Designing a minibinder for a class I SAM-dependent methyltransferase

The site on this class I SAM-dependent methyltransferase from Pseudomonadota mixes aromatic rings with charged side chains. A binder must cover greasy surface without stranding polar groups away from water or a partner. The starting design is a 79-residue minibinder with two helices. All structures and outcomes here come from computational prediction, and real binding may differ.

Target sequence: MSAEPDAQRYFDGLYERSDDPWLLRERWYESRKRALTLAMLPDPHYARAYEPGCATGELTAELAVRCDALLAADLSADAVMLARRRVAHLGNVTIEQRAIPDDWPDGRFDLIVISELAYYLDESQLARLAARLEESLAPGGTIVACHWRQPIEGWPHSGDFVHAQLRARLPLARLSHYQDEDVLLDVWSSNAASVHRREAK

Starting binder: MSEVVKQMGVAWVAIMMIKDLYFKRAYLEAKNKGGDPEIEAELAEARGLIKFFQKDLRDAWTRMKAAQEEEAREAAQNQ

Co-folded model of the target and the binder:
Amino acid sequence: MSAEPDAQRYFDGLYERSDDPWLLRERWYESRKRALTLAMLPDPHYARAYEPGCATGELTAELAVRCDALLAADLSADAVMLARRRVAHLGNVTIEQRAIPDDWPDGRFDLIVISELAYYLDESQLARLAARLEESLAPGGTIVACHWRQPIEGWPHSGDFVHAQLRARLPLARLSHYQDEDVLLDVWSSNAASVHRREAK
Amino acid sequence: MSEVVKQMGVAWVAIMMIKDLYFKRAYLEAKNKGGDPEIEAELAEARGLIKFFQKDLRDAWTRMKAAQEEEAREAAQNQ
């Protein structure tokens, strides 16, 4: 009798380059989501950014072109290894293994990206995440959150729930909001000025 | 690594797999005109894998909540 179910074969295939059109990094949903995230950022450039939950580093690589320094992290050692390979040619990116919210990096960031991460957290962890975000956000800094909206059977938190939790807990202006049936994005900042006003100085 | 963090990792992997499988299932359903045994086999596999990972999620949630309750009880007793 086989020692492994079809699940292991499927998991192994996700990390191989293959003809499978549903690979996460190549799916139109994923590339569209990344483009939306980048377009919603109110500044063209950031001094020091943080991306917890970076997975295999697709968004990380795209964020890096707008950052002097980008710290990305993931809980999974496998994800960290893959992300490091993806960004190896970029001199401004550091990938670390971290279990957020409790294992939070030192210092301040003028951009923090919460993408497809917060619905893994329960309410107390979400509260601690919000506290970490507030404590580490540089003056005038920006937080962007982006989450898939479809219910995931077996898990009680939706993207909508976690965005509502973050909005309630963060004492920041919401600069912009996007939603469709699949994805929800919010941008918060302690600098309430719109893109037009930021550029008009 | 705490038990809460460990179960977060299990949930993370399971949700990644389910998300990918939801897209695969939708793609195959849109292409399936009925009676194509290759597409039907791929759909059956995707549906089975979704159920497998959904069980992982239910188990992870249960273990995570139990671990959090235990940590809270221990903190209250050790003041």

Each mutant is made from, and compared with, the template, meaning the best design so far.

Problem: What happens when the binder's second helix receives Leu49Ile and Met64Tyr together?

Solution: Predicted affinity stays about level, and neither replacement is kept. Leu49 has no consistent partner, whereas Ile49 rests against target Asp6 and Ala7. Tyr64 gives up methionine's contact with target Trp155 and hydrogen-bonds to target Gln125 and the Asp122 backbone. These new contacts bring no net benefit, though the pairing could hide opposing effects.

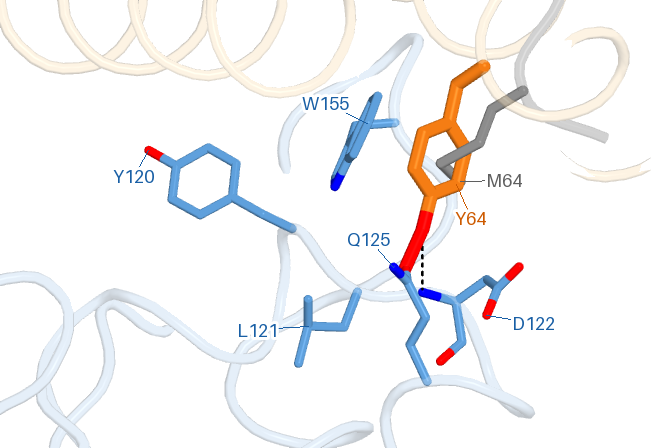
Met64Tyr is shown with the old side chain gray, the new one orange, and target Tyr120, Leu121, Asp122, Gln125 and Trp155 blue. The close-ups each come from a single predicted structure, whose polar contacts are dashed; a bond that most other predictions lack is treated as absent in the text.

Problem: How does Trp12Arg, in the binder's first helix, affect the design?

Solution: The mutant is more likely to bind, by the model, and becomes the template. Tryptophan lies against target Tyr120. Arginine preserves that contact and adds a salt bridge to target Asp74. Elsewhere, binder Phe23 takes over from binder Tyr22 against target Trp148. A flexible polar side chain probably suits this partly acidic spot better than a bulky ring system does.

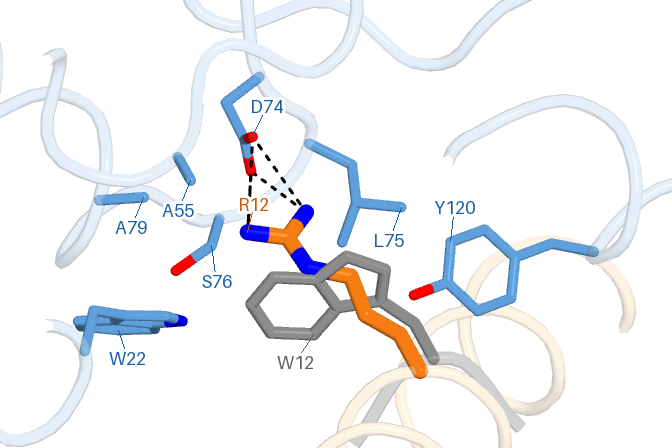
Trp12Arg is shown among target residues including Asp74, Leu75 and Tyr120.

Problem: What follows from Ile18Ala in the binder's first helix?

Solution: The modelled interaction is essentially unchanged, so Ile18 stays. Isoleucine touches target Ile152, which the shorter alanine no longer reaches. Meanwhile, binder Tyr22 hydrogen-bonds to the backbone of target Glu153, and binder Arg25 forms a salt bridge with its side chain. These gains may offset the lost hydrophobic contact.

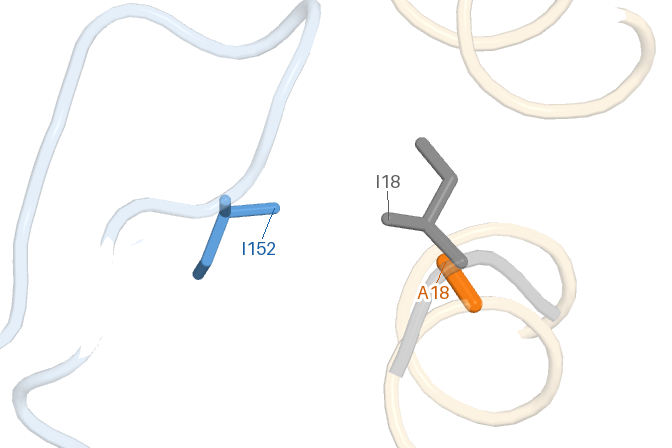
Ile18Ala is shown beside target Ile152.

Problem: How does the binder fare with Arg58Asn in its second helix?

Solution: Predicted affinity rises, and this mutant is the new template. Arginine leans on target Gly154, while asparagine only grazes the target loop from Glu153 to Trp155. Elsewhere, binder Lys19 gains a salt bridge to target Glu30, and binder Tyr22 returns to target Trp148. However, that lysine also nears the like charge of target Lys33 and loses a hydrogen bond to target Tyr119, and binder Ala11 and Ile15 leave target Trp155. The helices may settle differently, but the contacts offer no clear explanation.

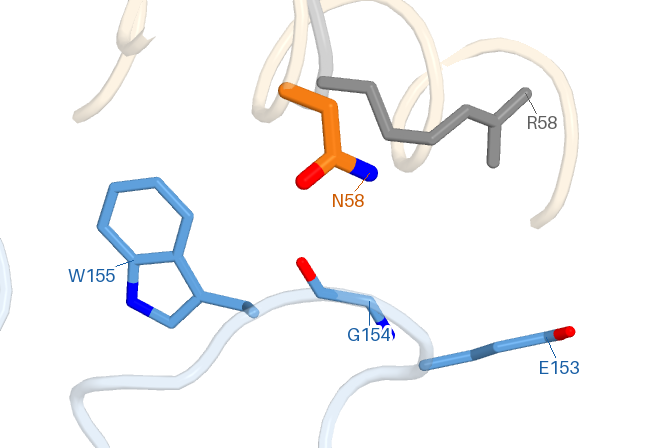
Arg58Asn is shown with target Glu153, Gly154 and Trp155.

Problem: What is the effect of Tyr22Trp in the binder's first helix?

Solution: The modelled interaction gets weaker, and the template keeps Tyr22. Tyrosine sits against target Trp148 and Gln150 and hydrogen-bonds to the backbone of target Pro151. Tryptophan touches all of these and target Ile152 too, but lacks the hydrogen bond. This suggests that a well-placed hydroxyl is worth more here than a larger ring.

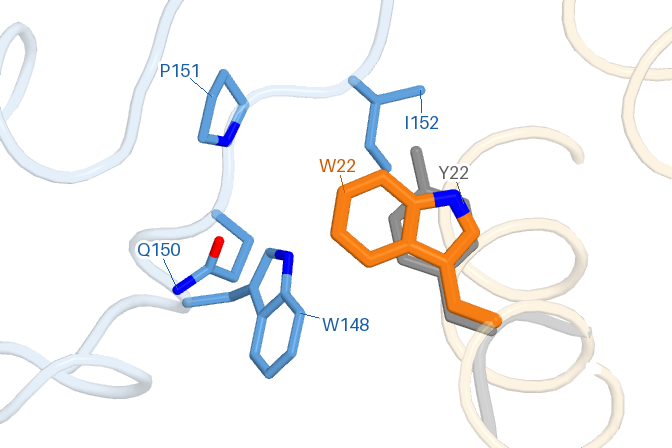
Tyr22Trp is shown with target Trp148, Gln150, Pro151 and Ile152.

Problem: What does Met8His do in the binder's first helix?

Solution: This mutant is less likely to bind, by the model, and is set aside. Methionine lightly brushes target Ile100, Leu121 and Gln125. Histidine meets target Tyr120 and hydrogen-bonds to Gln125. One reading is that these largely greasy surroundings favor a flexible nonpolar chain, and the new bond does not repay the cost of taking a polar ring out of water.

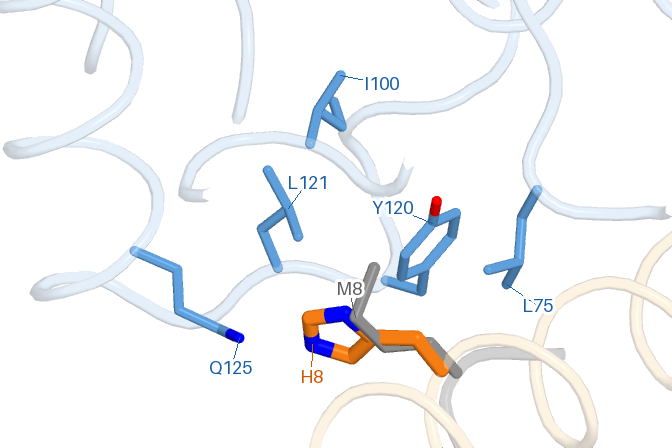
Met8His is shown with target Leu75, Ile100, Tyr120, Leu121 and Gln125.

Problem: What comes of combining Leu49Lys and Met64Lys in the binder's second helix?

Solution: The modelled interaction gets stronger, and both replacements enter the template. Where Met64 simply touches target Asp122, Lys64 forms a salt bridge with it and hydrogen-bonds to target Gln125. Position 49 trades contact with target Ala7 and Tyr10 for a faint approach to target Asp20. Binder Lys24 pairs with that same aspartate, while the binder's own Asp20 loses its salt bridge to target Arg27 and ends up near target Glu30. Charge pairing at position 64 is a plausible contributor, but neither replacement can be credited alone.

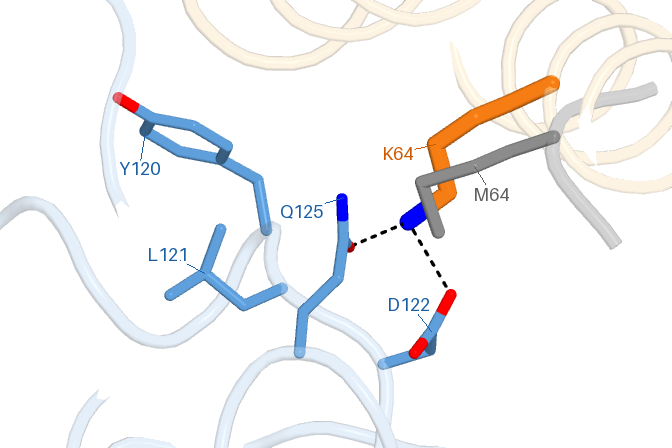
Met64Lys is shown with target Tyr120, Leu121, Asp122 and Gln125.

Problem: How does the design respond to Ala46Val in its second helix?

Solution: Predicted affinity holds about steady, and Ala46 remains. Neither side chain makes lasting contact with the target, which probably explains the indifference. A new contact between binder Val13 and target Leu14 brings no evident advantage.

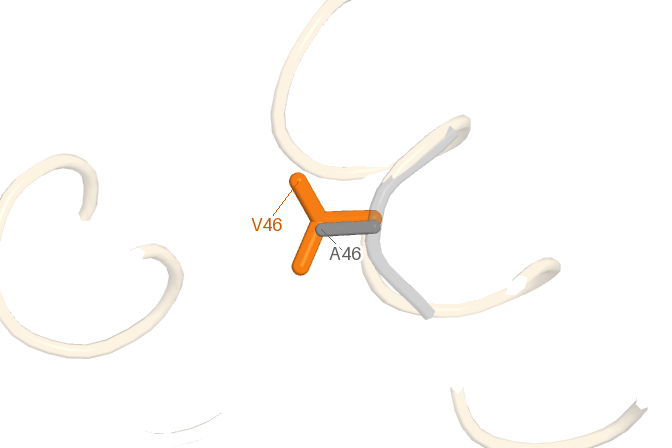
Ala46Val is shown with no target residue near enough to draw.

Problem: What results from Asn58Lys in the binder's second helix?

Solution: By the model, binding is about as likely as before, so the template retains Asn58. Asparagine skims target Gly154 and Trp155, and lysine finds no stable partner. Since lysine is positive too, the earlier gain seems to come from removing arginine in particular, and not from removing its charge.

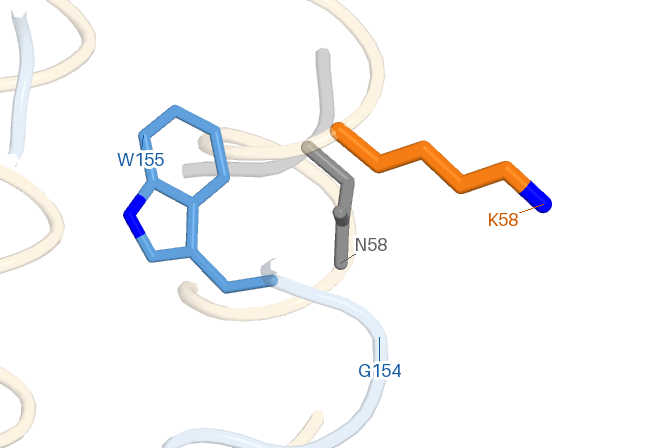
Asn58Lys is shown with target Gly154 and Trp155.

Problem: What happens with Tyr27Val in the binder's first helix plus Gln54Lys in its second?

Solution: The modelled interaction is about as strong as before, and neither is carried forward. Valine preserves tyrosine's contact with target Trp22. Lys54 engages target Ile152 and Glu153 more closely than glutamine does, forming a salt bridge with the glutamate. Binder Lys24, however, loses its bridge to target Asp20, so the changes may cancel.

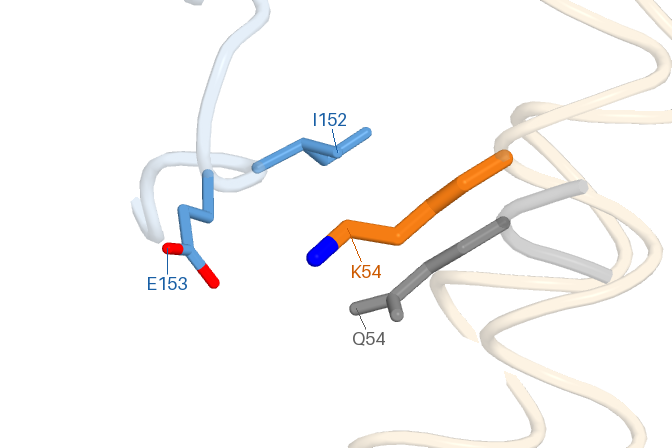
Gln54Lys is shown with target Ile152 and Glu153.

Problem: How do Ile15Val and Lys24His, both in the binder's first helix, affect the design?

Solution: Predicted affinity is much the same, and the template stands. Valine keeps isoleucine's contacts with target Tyr119, Tyr120 and Ile152 and adds Trp155. His24 gives up lysine's salt bridge to target Asp20 and its contact with Trp22, only just reaching target Arg27. The pair is tolerated, but the separate effects are unknown.

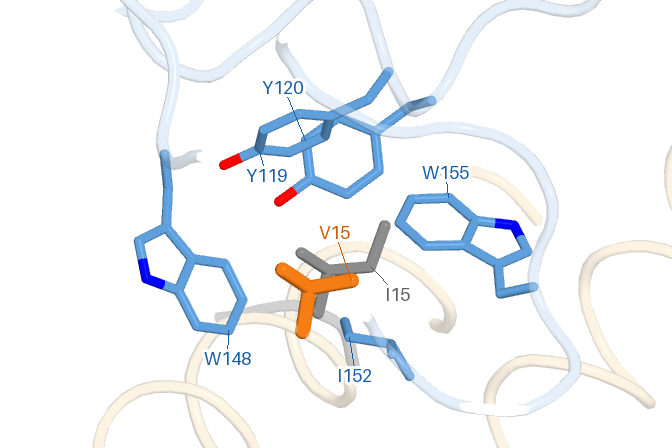
Ile15Val is shown with target Tyr119, Tyr120, Trp148, Ile152 and Trp155.

Problem: What do Val10Ile and Arg12Gln do together in the binder's first helix?

Solution: The mutant is about equally likely to bind, by the model, and is not adopted. Val10 rests on target Pro5 and Ala7, whereas isoleucine merely brushes Pro5. Gln12 loses arginine's salt bridge to target Asp74, but stays against target Tyr120 and reaches Leu75. The bridge appears dispensable, at least in this combination.

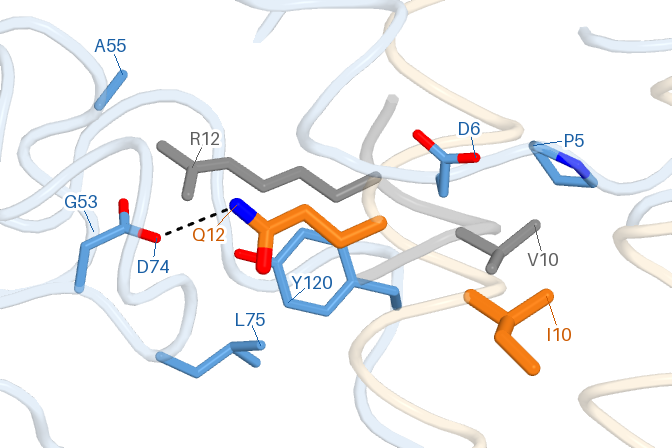
Arg12Gln and Val10Ile are shown with target residues including Pro5, Asp74, Leu75 and Tyr120.

Problem: What is the outcome of Asp20Ser in the binder's first helix?

Solution: The modelled interaction hardly shifts, and the binder keeps Asp20. The aspartate sits near the like charge of target Glu30. Serine removes that pairing and makes glancing contact with target Trp22 and Leu23. The apparent repulsion probably costs little, perhaps because water screens it.

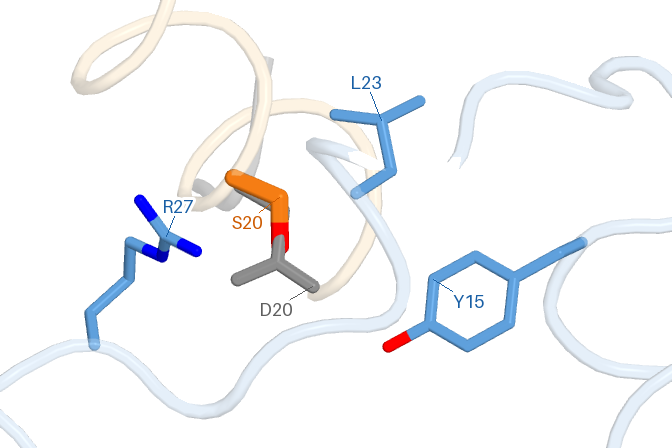
Asp20Ser is shown with target Tyr15, Leu23 and Arg27.

Problem: How does the binder fare with Arg12Gln alone?

Solution: Predicted affinity is roughly unchanged, so Arg12 stays. Glutamine exchanges the salt bridge with target Asp74 for a hydrogen bond and still lies along target Tyr120. Arginine's advantage over tryptophan therefore seems to reflect a slimmer, polar side chain more than a positive charge.

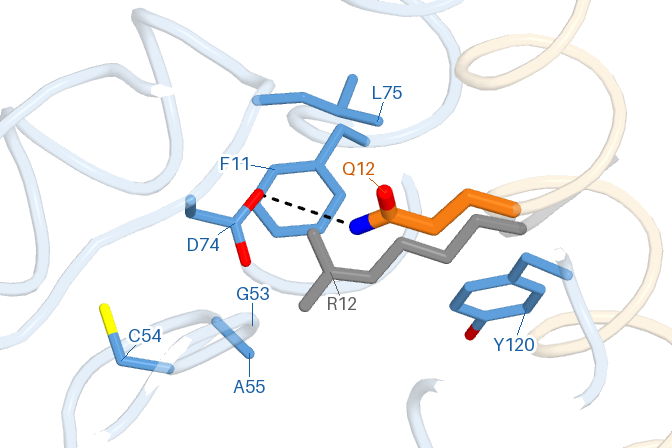
Arg12Gln is shown with target residues including Phe11, Asp74, Leu75 and Tyr120.

Problem: What follows from Gln7His in the binder's first helix?

Solution: The model finds binding about as likely as before, and Gln7 is retained. Neither residue holds a consistent contact with the target, so this position probably contributes little to the interface.

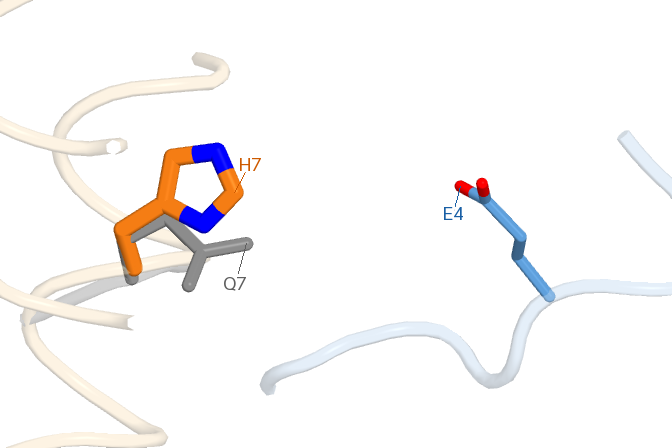
Gln7His is shown with target Glu4.

The best design overall carries Trp12Arg, Leu49Lys, Arg58Asn and Met64Lys. By the model, it is far more likely to bind than the starting design, and its interface is predicted with confidence.

Final binder: MSEVVKQMGVARVAIMMIKDLYFKRAYLEAKNKGGDPEIEAELAEARGKIKFFQKDLNDAWTRKKAAQEEEAREAAQNQ

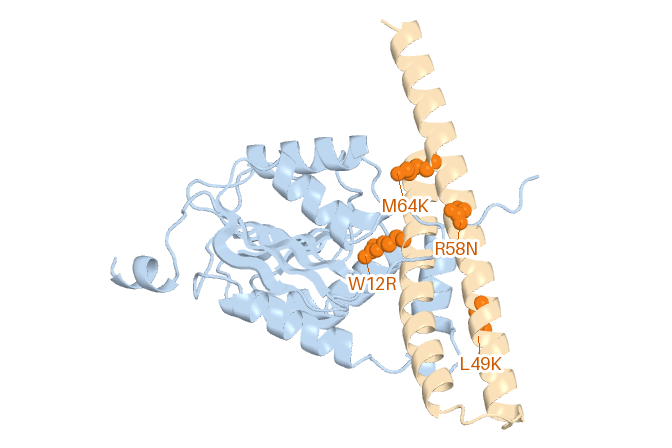
The whole final complex is shown with the target pale blue, the binder pale orange, and side chains that differ from the start as orange spheres.

The predictions favor a binder with a hydrophobic face and well-placed polar groups. On the first helix, Val13, Met16 and Met17 cover the target patch around Phe11 and Leu14, and binder Ile15 meets target Tyr119, Tyr120 and Ile152. On the second, Leu57 and Trp61 lie against target Trp155. Binder Lys19 pairs with target Glu30 and Glu116, while binder Lys64, Lys65 and Gln68 gather around target Asp122. Most of these positions are not varied here, so their importance is inferred from the modelled structure.

Among the binder positions that are varied, the predictions favor flexible, nonpolar methionine at 8, polar arginine or glutamine at 12, and a tyrosine at 22 that can hydrogen-bond to the target backbone. They also favor asparagine or lysine at 58, and lysines at 49 and 64 taken together. They advise against histidine at 8, tryptophan at 12 or 22, and arginine at 58. An added contact or salt bridge does not reliably raise predicted affinity, so each replacement is best judged by what the whole interface gains and loses.